User: What surface does this nanobody cover on its target, a DUF5335 family protein from unclassified Colwellia?

Target: MTKYEIEPFNWQYLLNQLSIELENKTIHVEIIGESIGDLFKARDMTLIELIYDNKKDTVKIVCDHLVHLIKSPLTISFQQDQGVMNAIEILDDNVKKNVVKFKDPFLVPRP

Starting nanobody: QVQLVESGGGLVQPGRSLRLSCAASGYTLSEYSVAWYRQAPGKQRELVASIFRNGRTDYADSVKGRFTISRDNGKNTVYLQMNSLKPEDTAVYYCNVFPPFYWGQGTQVTVSS

Co-folded model of the target and the binder:
Amino acid sequence: MTKYEIEPFNWQYLLNQLSIELENKTIHVEIIGESIGDLFKARDMTLIELIYDNKKDTVKIVCDHLVHLIKSPLTISFQQDQGVMNAIEILDDNVKKNVVKFKDPFLVPRP
Amino acid sequence: QVQLVESGGGLVQPGRSLRLSCAASGYTLSEYSVAWYRQAPGKQRELVASIFRNGRTDYADSVKGRFTISRDNGKNTVYLQMNSLKPEDTAVYYCNVFPPFYWGQGTQVTVSS
Repeated sequence: MTKYEIEPFNWQYLLNQLSIELENKTIHVEIIGESIGDLFKARDMTLIELIYDNKKDTVKIVCDHLVHLIKSPLTISFQQDQGVMNAIEILDDNVKKNVVKFKDPFLVPRP
Repeated sequence: QVQLVESGGGLVQPGRSLRLSCAASGYTLSEYSVAWYRQAPGKQRELVASIFRNGRTDYADSVKGRFTISRDNGKNTVYLQMNSLKPEDTAVYYCNVFPPFYWGQGTQVTVSS
């Protein structure tokens, strides 16, 4: 598994593109504490919207049964495993990992 | 090897047009959403235009109505038609697939009197 940290300037653009690619597709949301492990899990959610609001410095994840706001994200990273991107990780200002996993991962061409 | 190569840049006068090409070797572009980005000196790389696998397109407000992204799956190529060029469009232009993990050299576009 490899993480690719996204430059903050590209957060809004890349999350908007990801939101369009994942519209009405199945995702899972996990929140993982630094020392405590799994704090929250939501499985089999239908994604409606995934955005970074630059004015509020907030990531918004809207699903059919969940609205999750992540204020002041420290990092946003794509996660790749064996040539597919299957998750995005958002580290919040309390050092919690907010992981959005995709049921249908994206193929990543390697040079 | 899997590779994306940008071409078609140049020096042009304001109001003129250029067509950029993004050619892929080693994989099939129709399987990916593709986008053009640009980066001016001292500025961050910004997304300019996207074409999704289903044919949907999106544009940055600064280029909407002037730029058109298209793809030719038979040639494994994505294009950016840039009309009514302005000095503000001066940048190195890059294409990439989503997710954009690996970047090429880009192609320079300079719009100047």

Expert: It covers a helical face running from target F9 to E21, the strand residues Y4, F78, Q80 and M85, and the loop from F106 to P111. The binder's CDR3 lies against the largely hydrophobic patch where these meet. Numbering is sequential along each chain, not by an antibody scheme. Every verdict on binding comes from a computed assessment of the interface, and the structures too are modelled, not measured.

User: What does the mutation F52L do in the binder's CDR2?

Expert: It is computed to be favorable, and this design becomes the current lead. Phenylalanine packs against target Q17 and I20, whereas leucine only grazes I20 and E21. Binder Y37 and R45 now reach target Y13, while binder L47 moves from Y13 to target N16. Binder R53 loses its salt bridge to target E21. The smaller side chain may let the framework settle against the helix.

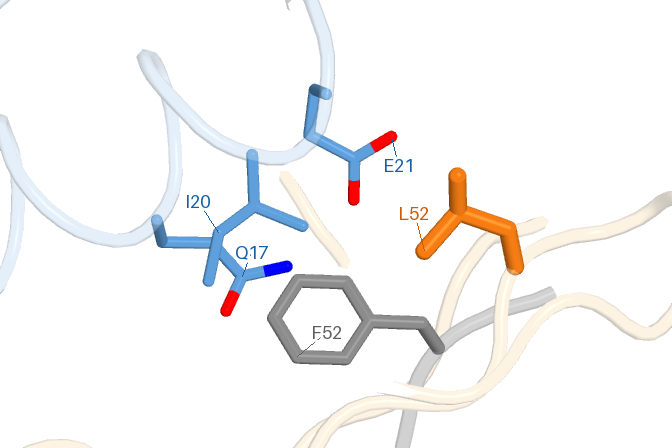
F52L beside target Q17, I20 and E21, with the old side chain gray, the new one orange and target residues blue. Here and below, any dashes link polar atoms that lie close in one sampled model; the discussion ignores those that don't recur across predictions.

User: What about F98V in CDR3?

Expert: Predicted affinity is far lower. The phenylalanine sits among target Q17, L18, E21, M85 and F106, and with valine the binder has no reliable pose. Valine is probably too short to span the gap between helix, strand and loop.

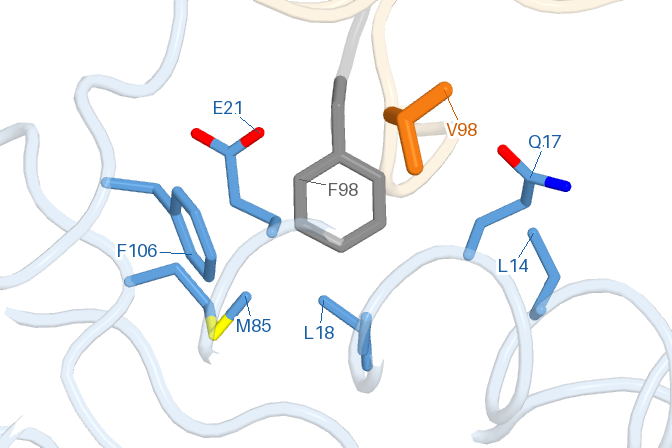
F98V with target L14, Q17, L18, E21, M85 and F106.

User: And F101Y, further along that loop?

Expert: This is predicted to be strongly deleterious. Phenylalanine rests on target Y4, F78 and V108. Tyrosine keeps F78, but leaves the other two for L14 and a hydrogen bond to N10. The pose shifts, and binder Y37 and L47 lose helix contacts. The hydroxyl seems to suit this hydrophobic site poorly.

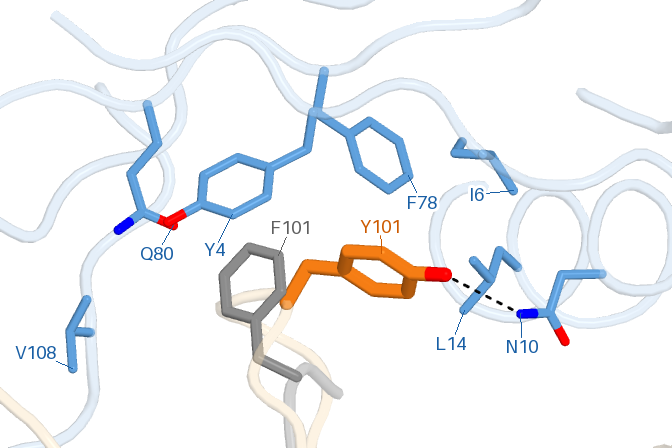
F101Y with target Y4, N10, L14, F78 and V108.

User: How does L52H compare with the current lead?

Expert: Its predicted affinity is lower. Leucine brushes target I20 and E21, histidine only E21, and binder S50 loses its hydrogen bond to target Q17. A polar ring may be a poorer fit beside the helix.

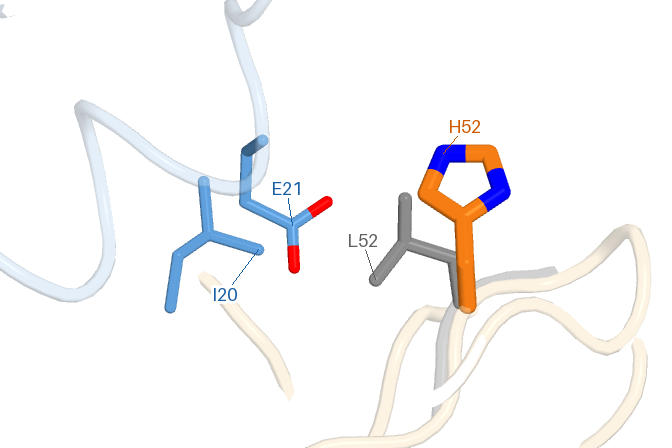
L52H near target I20 and E21.

User: And L52R?

Expert: The mutation is predicted to be neutral, so leucine stays. Arginine replaces leucine's light touch with packing on target I20 and a hydrogen bond to its backbone. Target Q17 swaps hydrogen-bond partners, from binder S50 to Y37. These changes appear to balance.

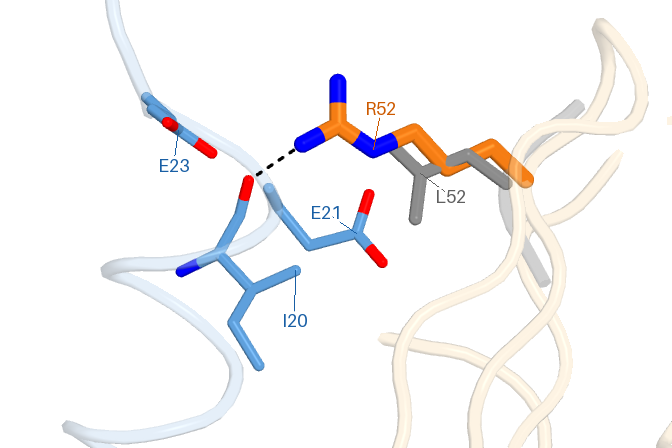
L52R near target I20, E21 and E23.

User: What happens with S33Y in CDR1?

Expert: It is predicted to be severely damaging. Serine donates a hydrogen bond to target E21, while the tyrosine design yields no dependable pose. There is probably too little room for a ring.

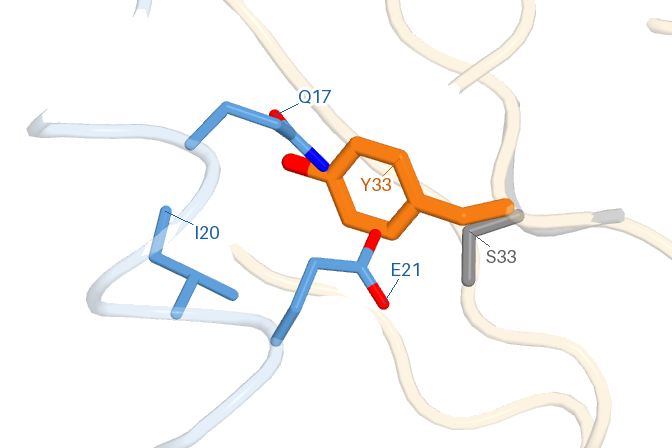
S33Y laid onto the earlier design's pose, with target Q17, I20 and E21.

User: How does L52I fare?

Expert: It is computed to be unfavorable. Isoleucine packs on target Q17 instead of skimming I20 and E21, and binder D58 is no longer near the like-charged target E23. Those contacts do not explain the drop. Perhaps this position prefers flexible chains, such as leucine and arginine, to rings or branching next to the backbone.

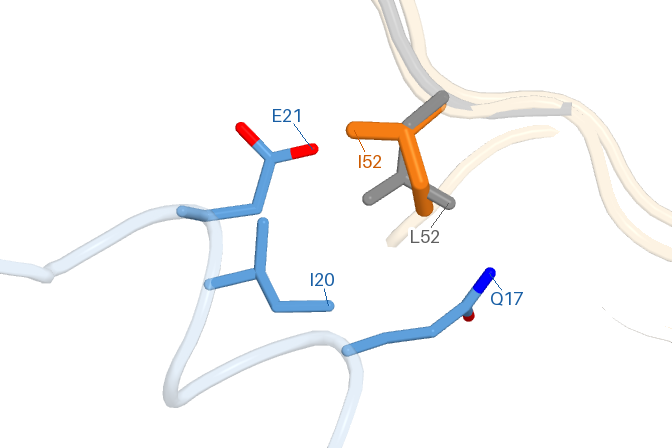
L52I with target Q17, I20 and E21, the old binder laid onto the new pose.

User: What does P99I do in CDR3?

Expert: Predicted affinity falls sharply. Proline touches target M85, and isoleucine adds F78 and V108, but the pose shifts. Binder R53 regains its salt bridge to target E21, while binder L47 and S50 both lose target Q17. Extra local packing may come at the expense of the overall fit.

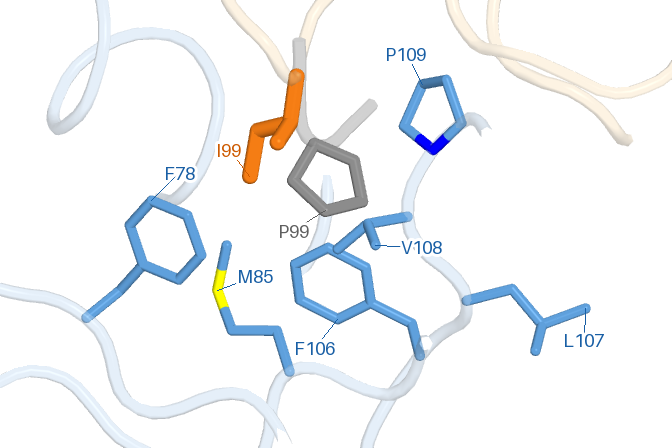
P99I with target F78, M85 and V108.

User: And P99L?

Expert: That mutation is computed to be highly unfavorable. Leucine leaves target M85 for L14, F78 and V108. The binder again moves, losing the same contacts with target Q17, and binder D58 comes off target I20. Proline's compact, rigid ring may hold CDR3 in shape.

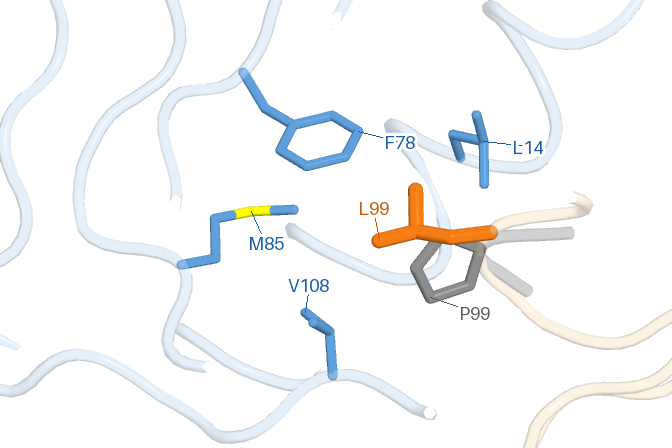
P99L with target L14, F78, M85 and V108, the old binder laid onto the new pose.

User: What about S50T in CDR2?

Expert: It is predicted to be beneficial, and joins F52L in the current lead. Serine's hydrogen bond to target Q17 gives way to light contact with Q17, I20 and E21. Binder R56 gains a hydrogen bond to the backbone of target I20, and binder D58 no longer sits close to target E23. The added methyl may reseat CDR2. Easing that charge repulsion is unlikely to be the whole reason, since L52I eases it too.

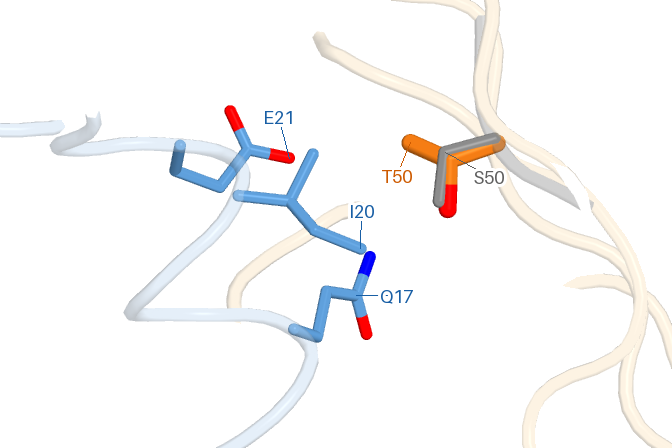
S50T beside target Q17, I20 and E21.

User: How does D58F do on that background?

Expert: It is predicted to be tolerated, with no real gain, so aspartate stays. Both side chains pack on target I20, but binder R56 loses its hydrogen bond to that residue's backbone. This may offset any benefit from a more hydrophobic partner for I20.

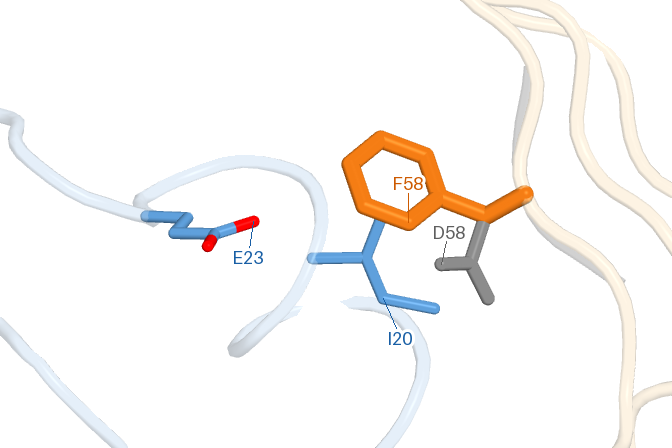
D58F near target I20 and E23.

User: And P100L in CDR3?

Expert: Predicted affinity is essentially unchanged, and the current lead stands. Proline lies on target L14, whereas leucine reaches Y4, V108 and P109. Binder F101 loses target Y4, and several helix contacts are exchanged. The packing seems to be redistributed more than improved.

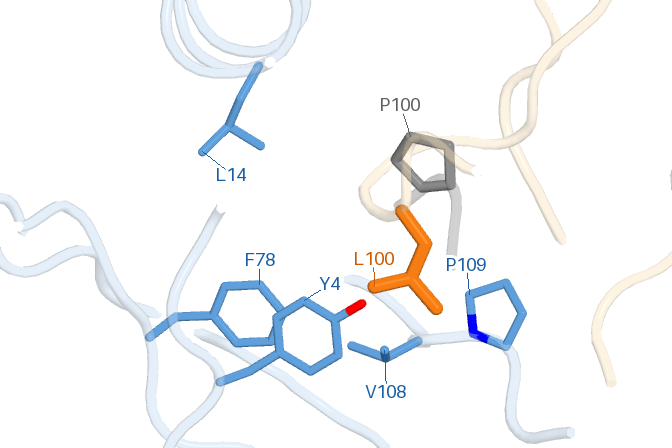
P100L with target Y4, L14, F78, V108 and P109.

User: What does F98H do?

Expert: It is predicted to be highly deleterious. Phenylalanine bridges target Q17, L18, E21, M85 and F106, but no trustworthy pose emerges with histidine. Together with the valine result, this suggests that the site needs both size and hydrophobicity.

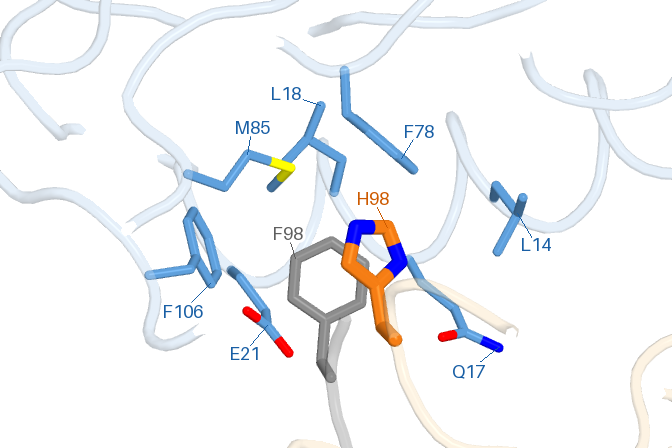
F98H with target Q17, L18, E21, M85 and F106.

User: And S33F?

Expert: This design has far lower predicted affinity. Phenylalanine cannot make serine's hydrogen bond to target E21, and the binder's placement becomes uncertain. As with tyrosine, crowding is a plausible cause.

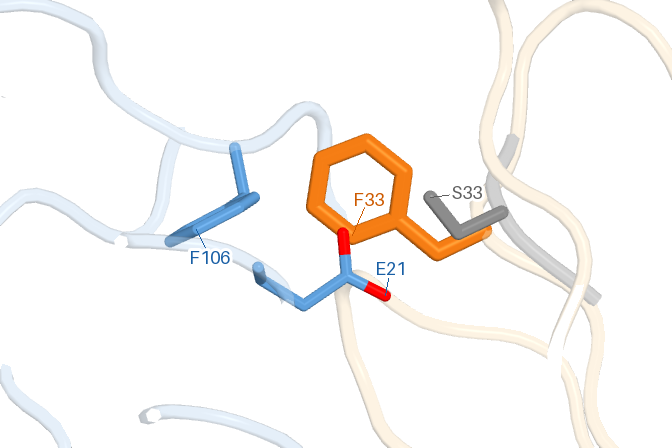
S33F laid onto the earlier design's pose, with target E21 and F106.

User: What about S33G?

Expert: It is computed to be strongly unfavorable. Glycine makes only faint contact with target E21, with no hydrogen bond. Binder E31 gains target L107, but binder R56 loses its bond to the backbone of target I20. Smallness alone appears insufficient, so serine's hydroxyl probably matters.

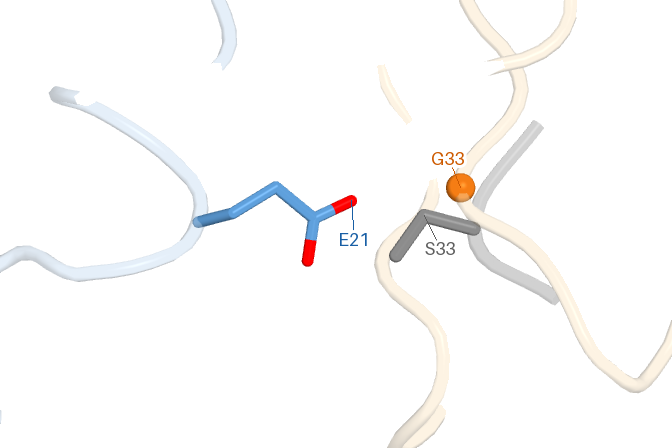
S33G beside target E21.

User: How does P99Y turn out?

Expert: The mutation is predicted to be damaging. Tyrosine trades proline's contact with target M85 for packing on I6, N10, Y13 and L14, a hydrogen bond to N10 and a backbone hydrogen bond with Q17. The pose shifts, separating binder Y32 from target L107, binder L47 from target Q17, and binder P100 from target L14. Like isoleucine and leucine here, it seems to disturb more than it adds.

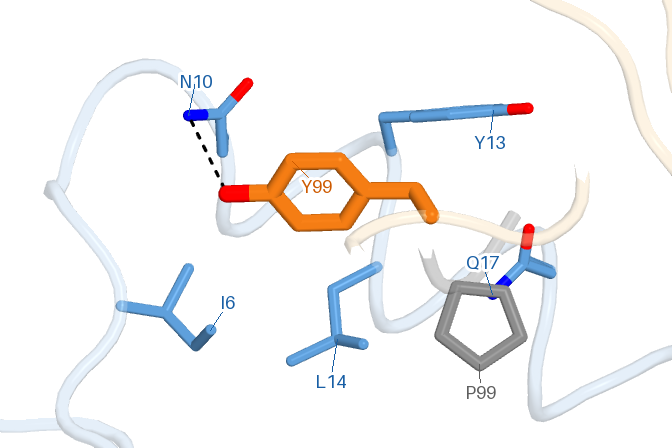
P99Y with target I6, N10, Y13, L14 and Q17, the old binder laid onto the new pose.

User: Which design is best overall?

Expert: The one carrying F52L and S50T. Its predicted affinity is higher than the starting nanobody's, and its interface is modelled with moderate confidence.

Final nanobody: QVQLVESGGGLVQPGRSLRLSCAASGYTLSEYSVAWYRQAPGKQRELVATILRNGRTDYADSVKGRFTISRDNGKNTVYLQMNSLKPEDTAVYYCNVFPPFYWGQGTQVTVSS

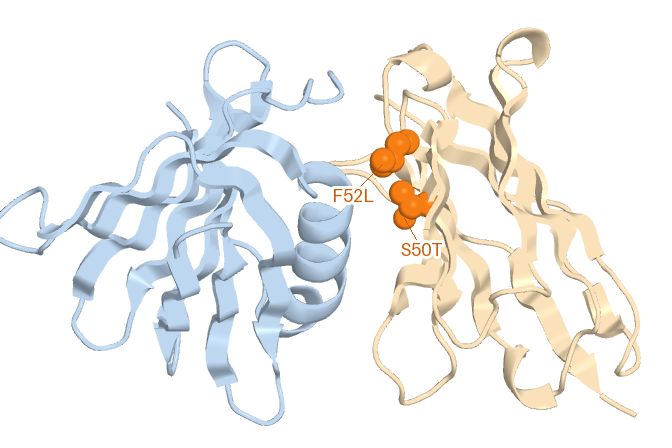
The final complex, target pale blue and binder pale orange, with the F52L and S50T side chains as orange spheres.

User: So what does this target want from a binder?

Expert: The predictions favor phenylalanine at binder position 98, between target L18, M85 and F106, and at 101, against target Y4, F78 and V108. They also favor proline at 99 and a small hydrogen-bond donor, serine, at 33 facing target E21. Along the helix, they prefer threonine at binder 50 and leucine or arginine at 52. Binder Y37, R45, L47 and W103 cover target Y13 and Q17 in the model, though no mutation tests them. Binder positions 58 and 100 each accept a larger hydrophobic residue without predicted gain.

The changes to avoid, by these predictions, are shrinking 98, adding polarity at 98 or 101, putting an aromatic ring or glycine at 33, and using a ring or isoleucine at 52. Larger side chains at 99 are also disfavored, because their new contacts come with a displaced binder and lower predicted affinity.